Researcher: The target is ribosome hibernation promoting factor from Planctomycetota, possibly just one domain of it: MQVAITCRHGSIRPELREHITQKAEKLLRYLNTVSEIDVTLEFEGPRVDVEMLVEIDGFHTIVAHVEGEDASATFDKCLHKMEHQVHKYKEKHRDHKHQPSIKDMPTKMDDPIT

The starting design is this nanobody: QVQLVESGGGLVQAGGSLRLSCAASRRSGTIAVMAWFRQAPGKEREFVAKIFITSGTTTYGDSVKGRFTISRDNAEYLVYLQMDSLKPEDTAVYYCAAADGSDVGPSLGDFDYWGQGTQVTVSS

Structure prediction before any mutation:
């Protein structure tokens, strides 16, 4: 499992780099099927684009992208978006026991019209 | 609202090359990925290539790998599809697509925005 951080057309302070690394490693531990997390920060004047890619078993890529003006704040927004997407992915792919005892013969029902 | 505009389609002989362009209507801070799909007459729309906008990471469909190259130009918010070694089987309408994020694979449902398409015809 691997975390990569790329800065393009700019740089980030070591404090922010460490913050990004720690948060991405926590996410790796949360999803044991994650093979790689790539964080890209691209600078253009006062603007920064932050992208997180979460690679899962080489078949799925979860992406989050946020634009802002402060690298730390923009990363935190992107991380929050990614955490939400990862939780949705994990819930969707959780092993569920399905009970087929529910009647599956459709009967037309009157819908209320309001 | 994001609008996608394709250009660069046309007629080309087999073995030739063509370059498609897709422009987003403006810089969109929410678009995370852009892609090309194609639809030949009588066939289903199929995935061609995608690119993650910031990193430039790319993925290709098996039928075009090694012949087509997707790329981007951040300064103009343009995505290109360079098509080399074209075959008559590459004849199709080519569509640009984009998504704001989430689990984005090669499926049509993974993309929220679509262009109107540009025709590519490869003569034998």
């Amino acid at each position: 499992m691997q975390v990569a951080i790329t800065c393009r057309h700019g740089s980030i302070r070591p404090e922010l780099r460490e913050h990004i690394t720690q948060k991405a490693e926590k996410l790796l531990r949360y999803l044991n099927t994650v093979s790689e997390i790539d964080v890209t920060l691209e600078f253009e004047g006062p603007r920064v684009d932050v992208e997180m890619l979460v690679e899962i078993d080489g078949f799925h890529t979860i992406v989050a992208h946020v634009e802002g003006e402060d690298a730390s704040a923009t990363f935190d927004k992107c991380l929050h978006k990614m955490e939400h997407q990862v939780h949705k992915y994990k819930e969707k792919h959780r092993d569920h026991k399905h009970q087929p005892s529910i009647k599956d013969m459709p009967t037309k029902m009157d819908d209320p019209i309001t | 609202q994001v609008q996608l505009v394709e250009s660069g389609g046309g007629l080309v002989q087999a073995g030739g090359s063509l370059r498609l362009s897709c422009a987003a209507s403006r810089r969109s801070g929410t678009i995370a990925v852009m892609a090309w799909f194609r639809q030949a007459p009588g066939k289903e729309r199929e995935f061609v290539a995608k690119i993650f906008i910031t990193s430039g990471t790319t993925t290709y469909g098996d039928s075009v790998k090694g012949r087509f190259t997707i790329s981007r130009d951040n300064a103009e918010y343009l995505v290109y599809l360079q098509m080399d070694s074209l075959k008559p089987e590459d004849t199709a309408v080519y569509y640009c697509a984009a998504a704001d994020g989430s689990d984005v694979g090669p499926s049509l449902g993974d993309f929220d925005y679509w262009g109107q398409g540009t025709q590519v015809t490869v003569s034998s």

How does it sit on the target?

Modeller: The structures and binding effects are all predictions, so experiments might show otherwise. Numbering runs sequentially along each chain, with no antibody scheme.

The nanobody lies against the target's beta strands. In CDR1, Gly29 and Ile31 make backbone hydrogen bonds with target His65, and Ala32 rests on target Val63. In CDR2, Phe52 covers target Leu53, Thr61 and Val63, while Thr54 and Ser55 hydrogen-bond with target Arg8 and Glu51. In CDR3, Ser102 and Val104 pair backbone to backbone with target Val63 and Thr61 respectively, and Asp103 meets target His60.

Researcher: What does Gly29Asp do in CDR1?

Modeller: It gives a poorer predicted binder than the start. Glycine makes a backbone hydrogen bond with target His65, but the aspartate candidate has no reliable placement. The loop may need glycine's flexibility or small size.

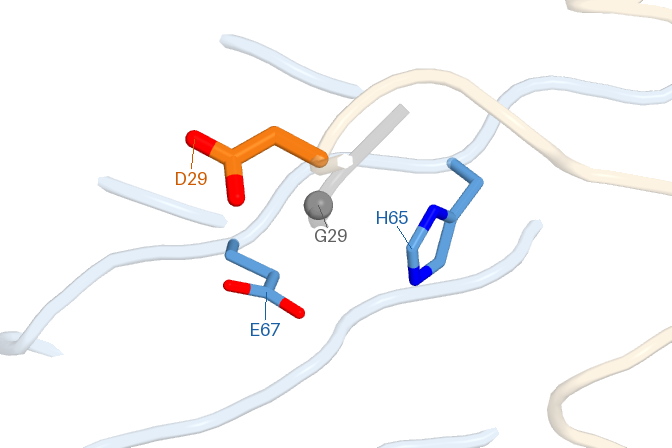
Gly29Asp near target His65 and Glu67, with the old residue gray, the new one orange and target residues blue. Here and below, any dashes link polar atoms that lie close in one sampled model; the discussion ignores those that don't recur across predictions.

Researcher: And Ser55Asp, in CDR2?

Modeller: This candidate is a poorer predicted binder than the start. Serine hydrogen-bonds to target Glu51, alongside backbone bonds with Arg8 and Glu51. With aspartate the docking is uncertain, plausibly because a negative charge now faces the glutamate.

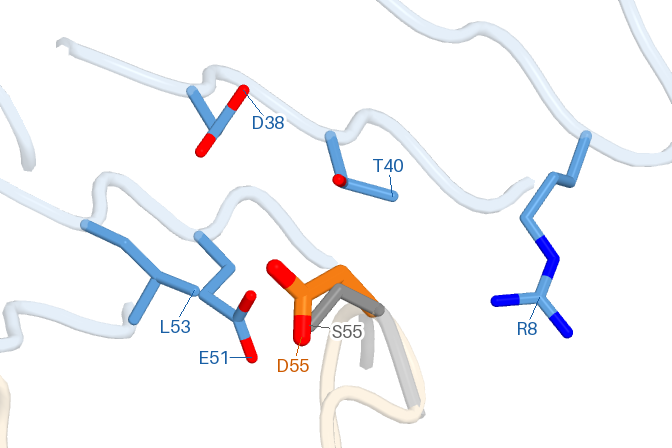
Ser55Asp laid onto the earlier pose, with target Arg8, Asp38 and Glu51.

Researcher: How about Ser102Val, in CDR3?

Modeller: Against the start, it is a poorer predicted binder. Serine's backbone pairs with target Val63, whereas the valine candidate cannot be placed with confidence. A branched side chain may crowd the approach of the two backbones.

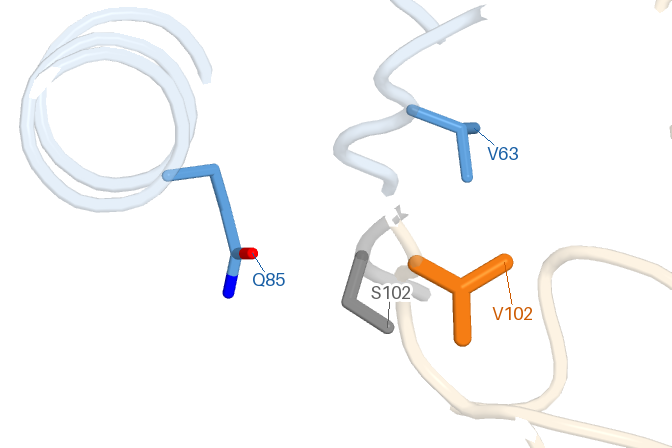
Ser102Val beside target Val63 and Gln85.

Researcher: What about its neighbour, with Gly101Leu?

Modeller: That also makes a poorer predicted binder. Glycine only grazes target Val63, and no dependable arrangement emerges with leucine. So light a contact explains little, though the loop's shape may depend on glycine.

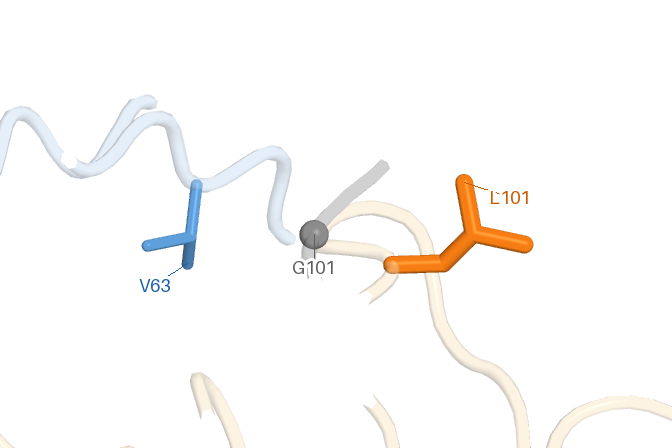
Gly101Leu beside target Val63.

Researcher: How does Phe52Glu fare in CDR2?

Modeller: It is a poorer predicted binder than the start. The ring covers a largely nonpolar patch of target Leu53, Thr61 and Val63. Glutamate leaves the pose unresolved, and burying its charge on that patch would probably be costly.

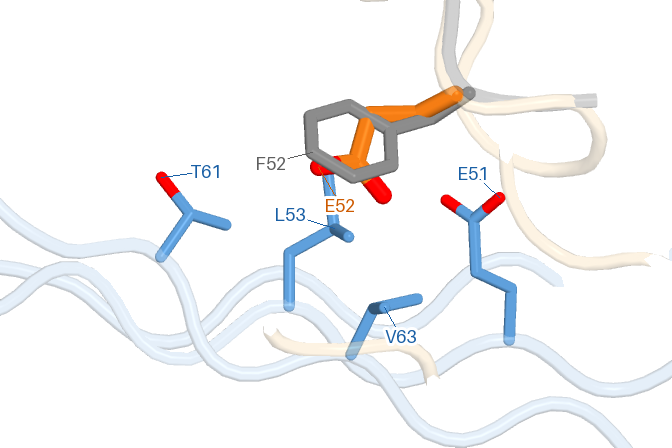
Phe52Glu laid onto the earlier pose, with target Glu51, Leu53, Thr61 and Val63.

Researcher: And Val104Tyr, in CDR3?

Modeller: The result is a poorer predicted binder. Valine's backbone pairs with target Thr61, while the tyrosine candidate's contacts are uncertain. Valine suits an extended backbone, and a large ring may be harder to accommodate here.

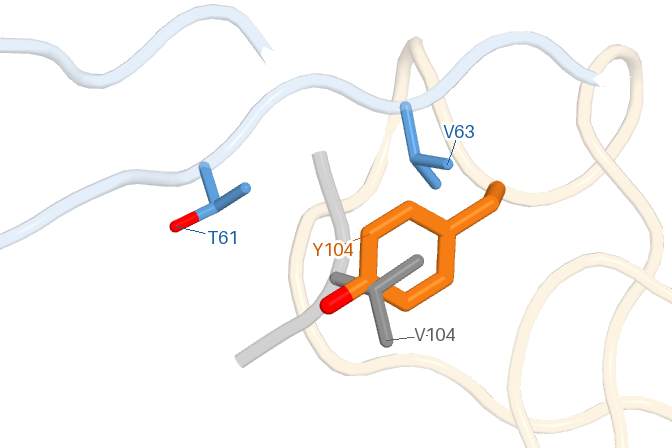
Val104Tyr laid onto the earlier pose, with target Thr61 and Val63.

Researcher: What happens with Ala32Thr in CDR1?

Modeller: It yields a poorer predicted binder than the start. Alanine's methyl group sits against target Val63, and with threonine there is no trustworthy pose. The space may suit only a small side chain.

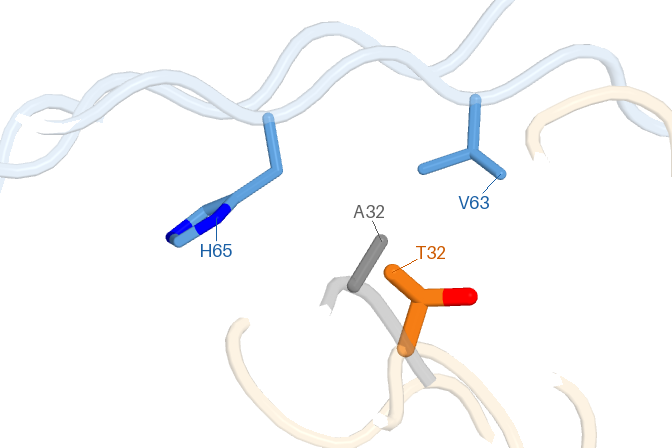
Ala32Thr beside target Val63 and His65.

Researcher: What does Arg27Tyr do in the same loop?

Modeller: That candidate is a poorer predicted binder. Arginine just reaches target Asp49 and Glu67, and the tyrosine version has no clear placement. Losing a positive charge near those acidic residues could matter despite the faint contact.

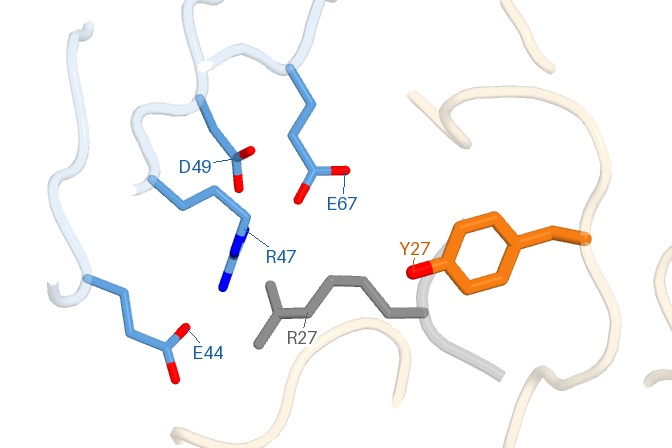
Arg27Tyr laid onto the earlier pose, with target Glu44, Arg47, Asp49 and Glu67.

Researcher: How does Gly29Leu compare?

Modeller: It is a poorer predicted binder than the start. The pose is too uncertain to tell whether the backbone bond with target His65 survives. Charged and nonpolar replacements both lose, suggesting that glycine itself matters.

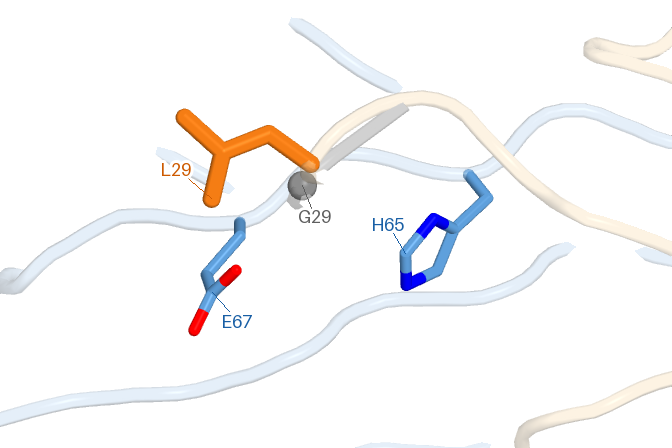
Gly29Leu near target His65 and Glu67.

Researcher: And Ser55Thr?

Modeller: It is a poorer predicted binder, so the start remains the best design so far. Threonine retains a hydroxyl like the one serine offers target Glu51, yet no convincing pose results. Its extra methyl may disturb the hydrogen-bond geometry.

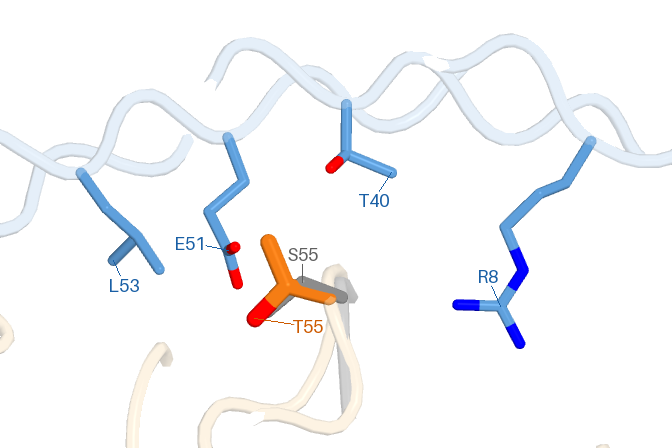
Ser55Thr laid onto the earlier pose, with target Arg8, Thr40, Glu51 and Leu53.

Researcher: What about Thr54Val, in CDR2?

Modeller: This is a better predicted binder and becomes the best design so far. Valine has threonine's shape, with a methyl replacing the hydroxyl. It keeps the backbone bonds with target Arg8 and Glu51 and the packing against Thr40 and Glu51, while the hydrogen bond to target His65 gives way to packing. Binder Gly29 also gains a backbone pairing with target Glu67. A nonpolar group may suit this spot because it is easier to strip of water.

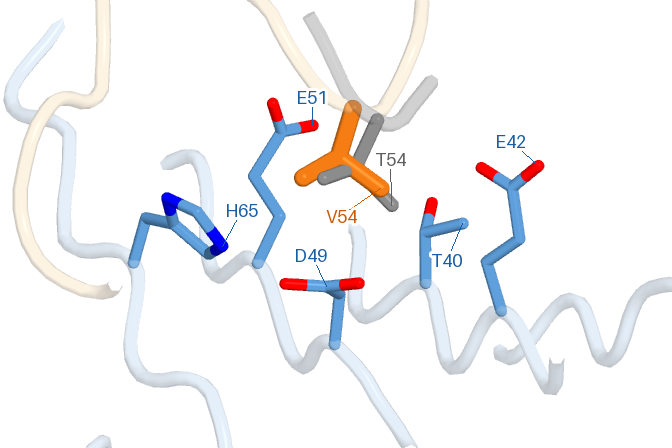
Thr54Val among target Thr40, Glu42, Asp49, Glu51 and His65.

Researcher: With Val54 in place, what does Asp100Glu do in CDR3?

Modeller: Predicted binding is about unchanged, and the substitution is not kept. Aspartate has a backbone hydrogen bond with target Lys81, which the longer glutamate merely brushes. That bond may contribute little, or keeping the negative charge may be enough.

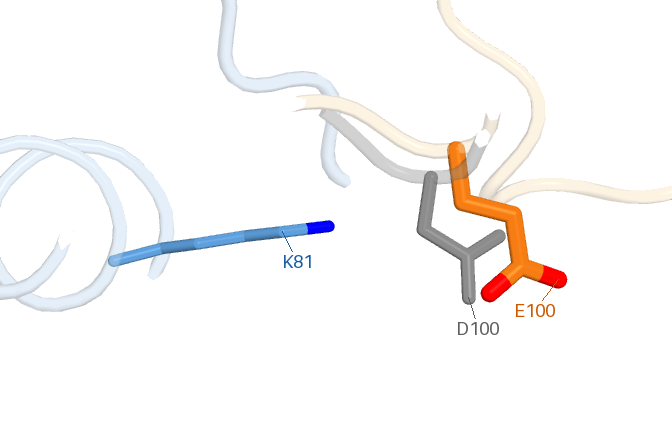
Asp100Glu beside target Lys81.

Researcher: And Ser102Gly?

Modeller: It makes a far better predicted binder, and joins Val54 in the best design so far. Glycine keeps the backbone pairing with target Val63 but loses serine's backbone bond with target Gln85. Binder Val104 also loses its pairing with target Thr61. These contacts do not explain the gain. Perhaps removing the side chain relieves crowding or strain, which would fit valine's result here.

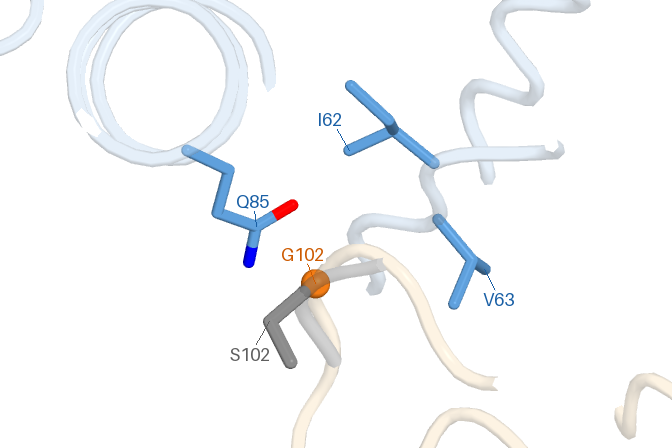
Ser102Gly beside target Ile62, Val63 and Gln85.

Researcher: On that background, how does Gly101Trp fare?

Modeller: It is a far poorer predicted binder. Where glycine skims target Val63, tryptophan lies against target Gln85, and binder Val104 pairs with target Thr61 again. However, binder Arg27 loses the salt bridge to target Asp49 and the contacts with Arg47 and Glu67 that it has in the best design so far. The bulk may shift how the nanobody sits.

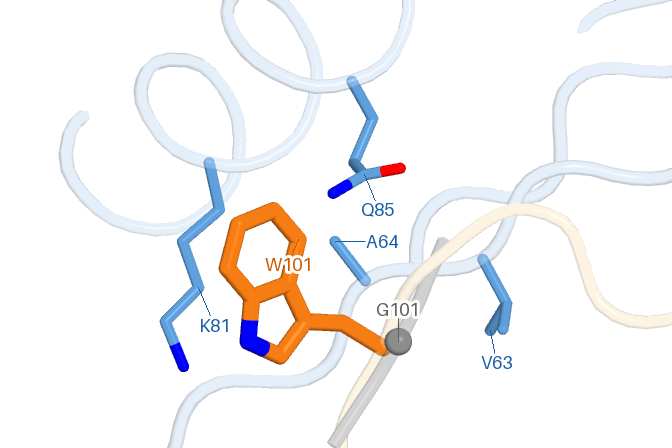
Gly101Trp among target Val63, Ala64, Lys81 and Gln85.

Researcher: What about Gly101Lys?

Modeller: Lysine likewise gives a far poorer predicted binder. It reaches target Gln85, binder Thr30 gains contact with target His65, and the Val104 pairing returns, while binder Arg27 parts from target Arg47 and Asp49. With leucine, tryptophan and lysine all losing, a need for glycine's size or flexibility seems likelier than a charge effect.

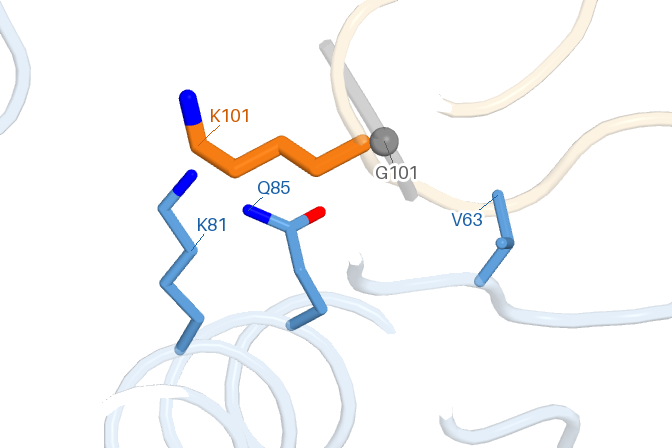
Gly101Lys among target Val63, Lys81 and Gln85.

Researcher: And Gly102Asn?

Modeller: Compared with the best design so far, it is a far poorer predicted binder. Asparagine keeps the pairing with target Val63 and restores the bonds seen with serine, to target Gln85 and between binder Val104 and target Thr61. Binder Arg27 loses its contacts with target Arg47, Asp49 and Glu67. A side chain here seems to cost more than those hydrogen bonds repay.

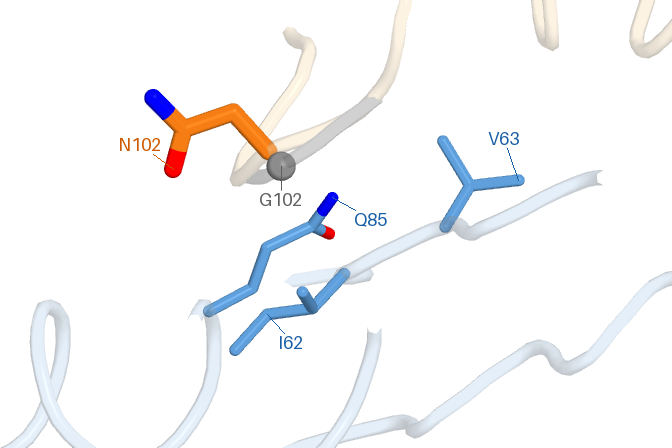
Gly102Asn beside target Ile62, Val63 and Gln85.

Researcher: What does Ala32Leu do in CDR1?

Modeller: It produces a far poorer predicted binder. Leucine touches target His65 as well as Val63, and the binder's Val104 pairing returns, but its Arg27 loses target Arg47 and Asp49. As with threonine, the larger side chain may keep CDR1 from settling closely.

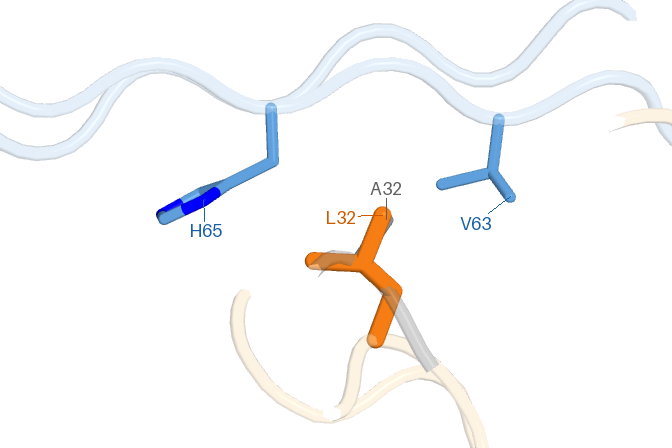
Ala32Leu beside target Val63 and His65.

Researcher: How about Ser55Arg?

Modeller: That is a poorer predicted binder than the best design so far. Arginine forms a salt bridge with target Asp38, lies against Leu53 and keeps a backbone bond with Glu51. Gone are serine's side-chain bond to target Glu51, its backbone bond with Arg8, and binder Val54's backbone bond with Glu51. Together with aspartate and threonine, this suggests that serine fits the polar network unusually well.

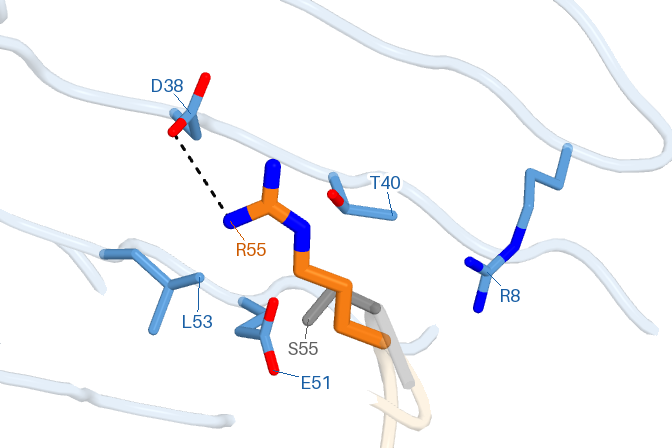
Ser55Arg among target Arg8, Asp38, Thr40, Glu51 and Leu53.

Researcher: And Asp103Leu, in CDR3?

Modeller: This candidate is a better predicted binder, and the substitution is kept. Aspartate hydrogen-bonds to target His60 and rests against His60 and Tyr89. Leucine instead nestles against target Ile62, on a strand, and Tyr89, on a helix, hydrophobic surfaces that probably favor it over a charge. Binder Val104 regains its pairing with target Thr61. Binder Arg27 loses target Arg47, Asp49 and Glu67 here too, so that loss alone is unlikely to explain the earlier setbacks.

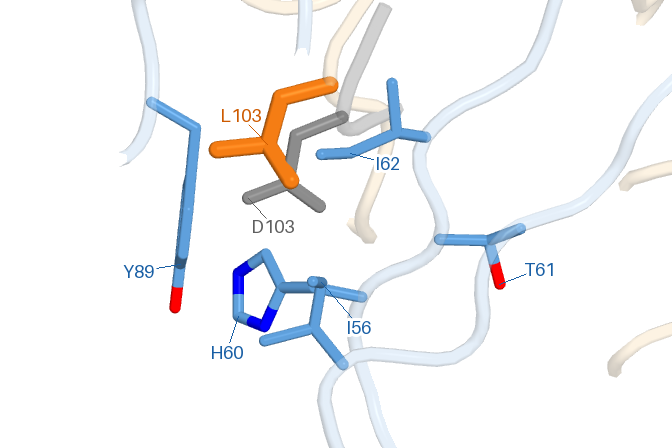
Asp103Leu with the old binder laid onto the new pose, near target His60, Ile62 and Tyr89.

Researcher: Which design ranks highest overall?

Modeller: The one carrying Thr54Val, Ser102Gly and Asp103Leu, a far better predicted binder than the start, with a confidently modelled interface: QVQLVESGGGLVQAGGSLRLSCAASRRSGTIAVMAWFRQAPGKEREFVAKIFIVSGTTTYGDSVKGRFTISRDNAEYLVYLQMDSLKPEDTAVYYCAAADGGLVGPSLGDFDYWGQGTQVTVSS

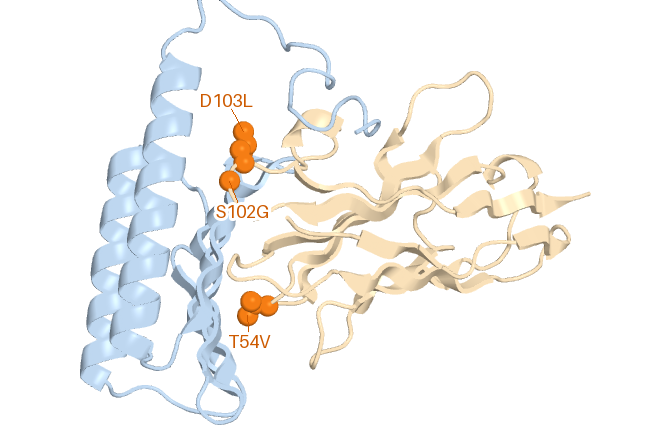
The whole final complex, with the target pale blue, the binder pale orange and side chains that differ from the start as orange spheres.

Researcher: What does this target want from a binder?

Modeller: The predictions favor a close fit against its strands, with backbone hydrogen bonds and well-placed nonpolar side chains. In CDR2, that means Phe52 over target Leu53, Thr61 and Val63, a compact nonpolar Val54 against target Thr40 and His65, and Ser55 offering a small hydroxyl to target Glu51. In CDR3, they favor glycine at 101 and 102, hydrophobic Leu103 against target Ile62 and Tyr89, and the backbones of Gly102 and Val104 paired with target Val63 and Thr61. In CDR1, Thr30 and Ile31 meet target His65 and a small Ala32 rests on target Val63, while arginine is preferred to tyrosine at 27.

They disfavor added bulk at binder positions 29, 32, 55, 101, 102 and 104, and negative charge at 52 or 55. New contacts alone are a poor guide, since several larger side chains reach additional target residues and still weaken predicted binding.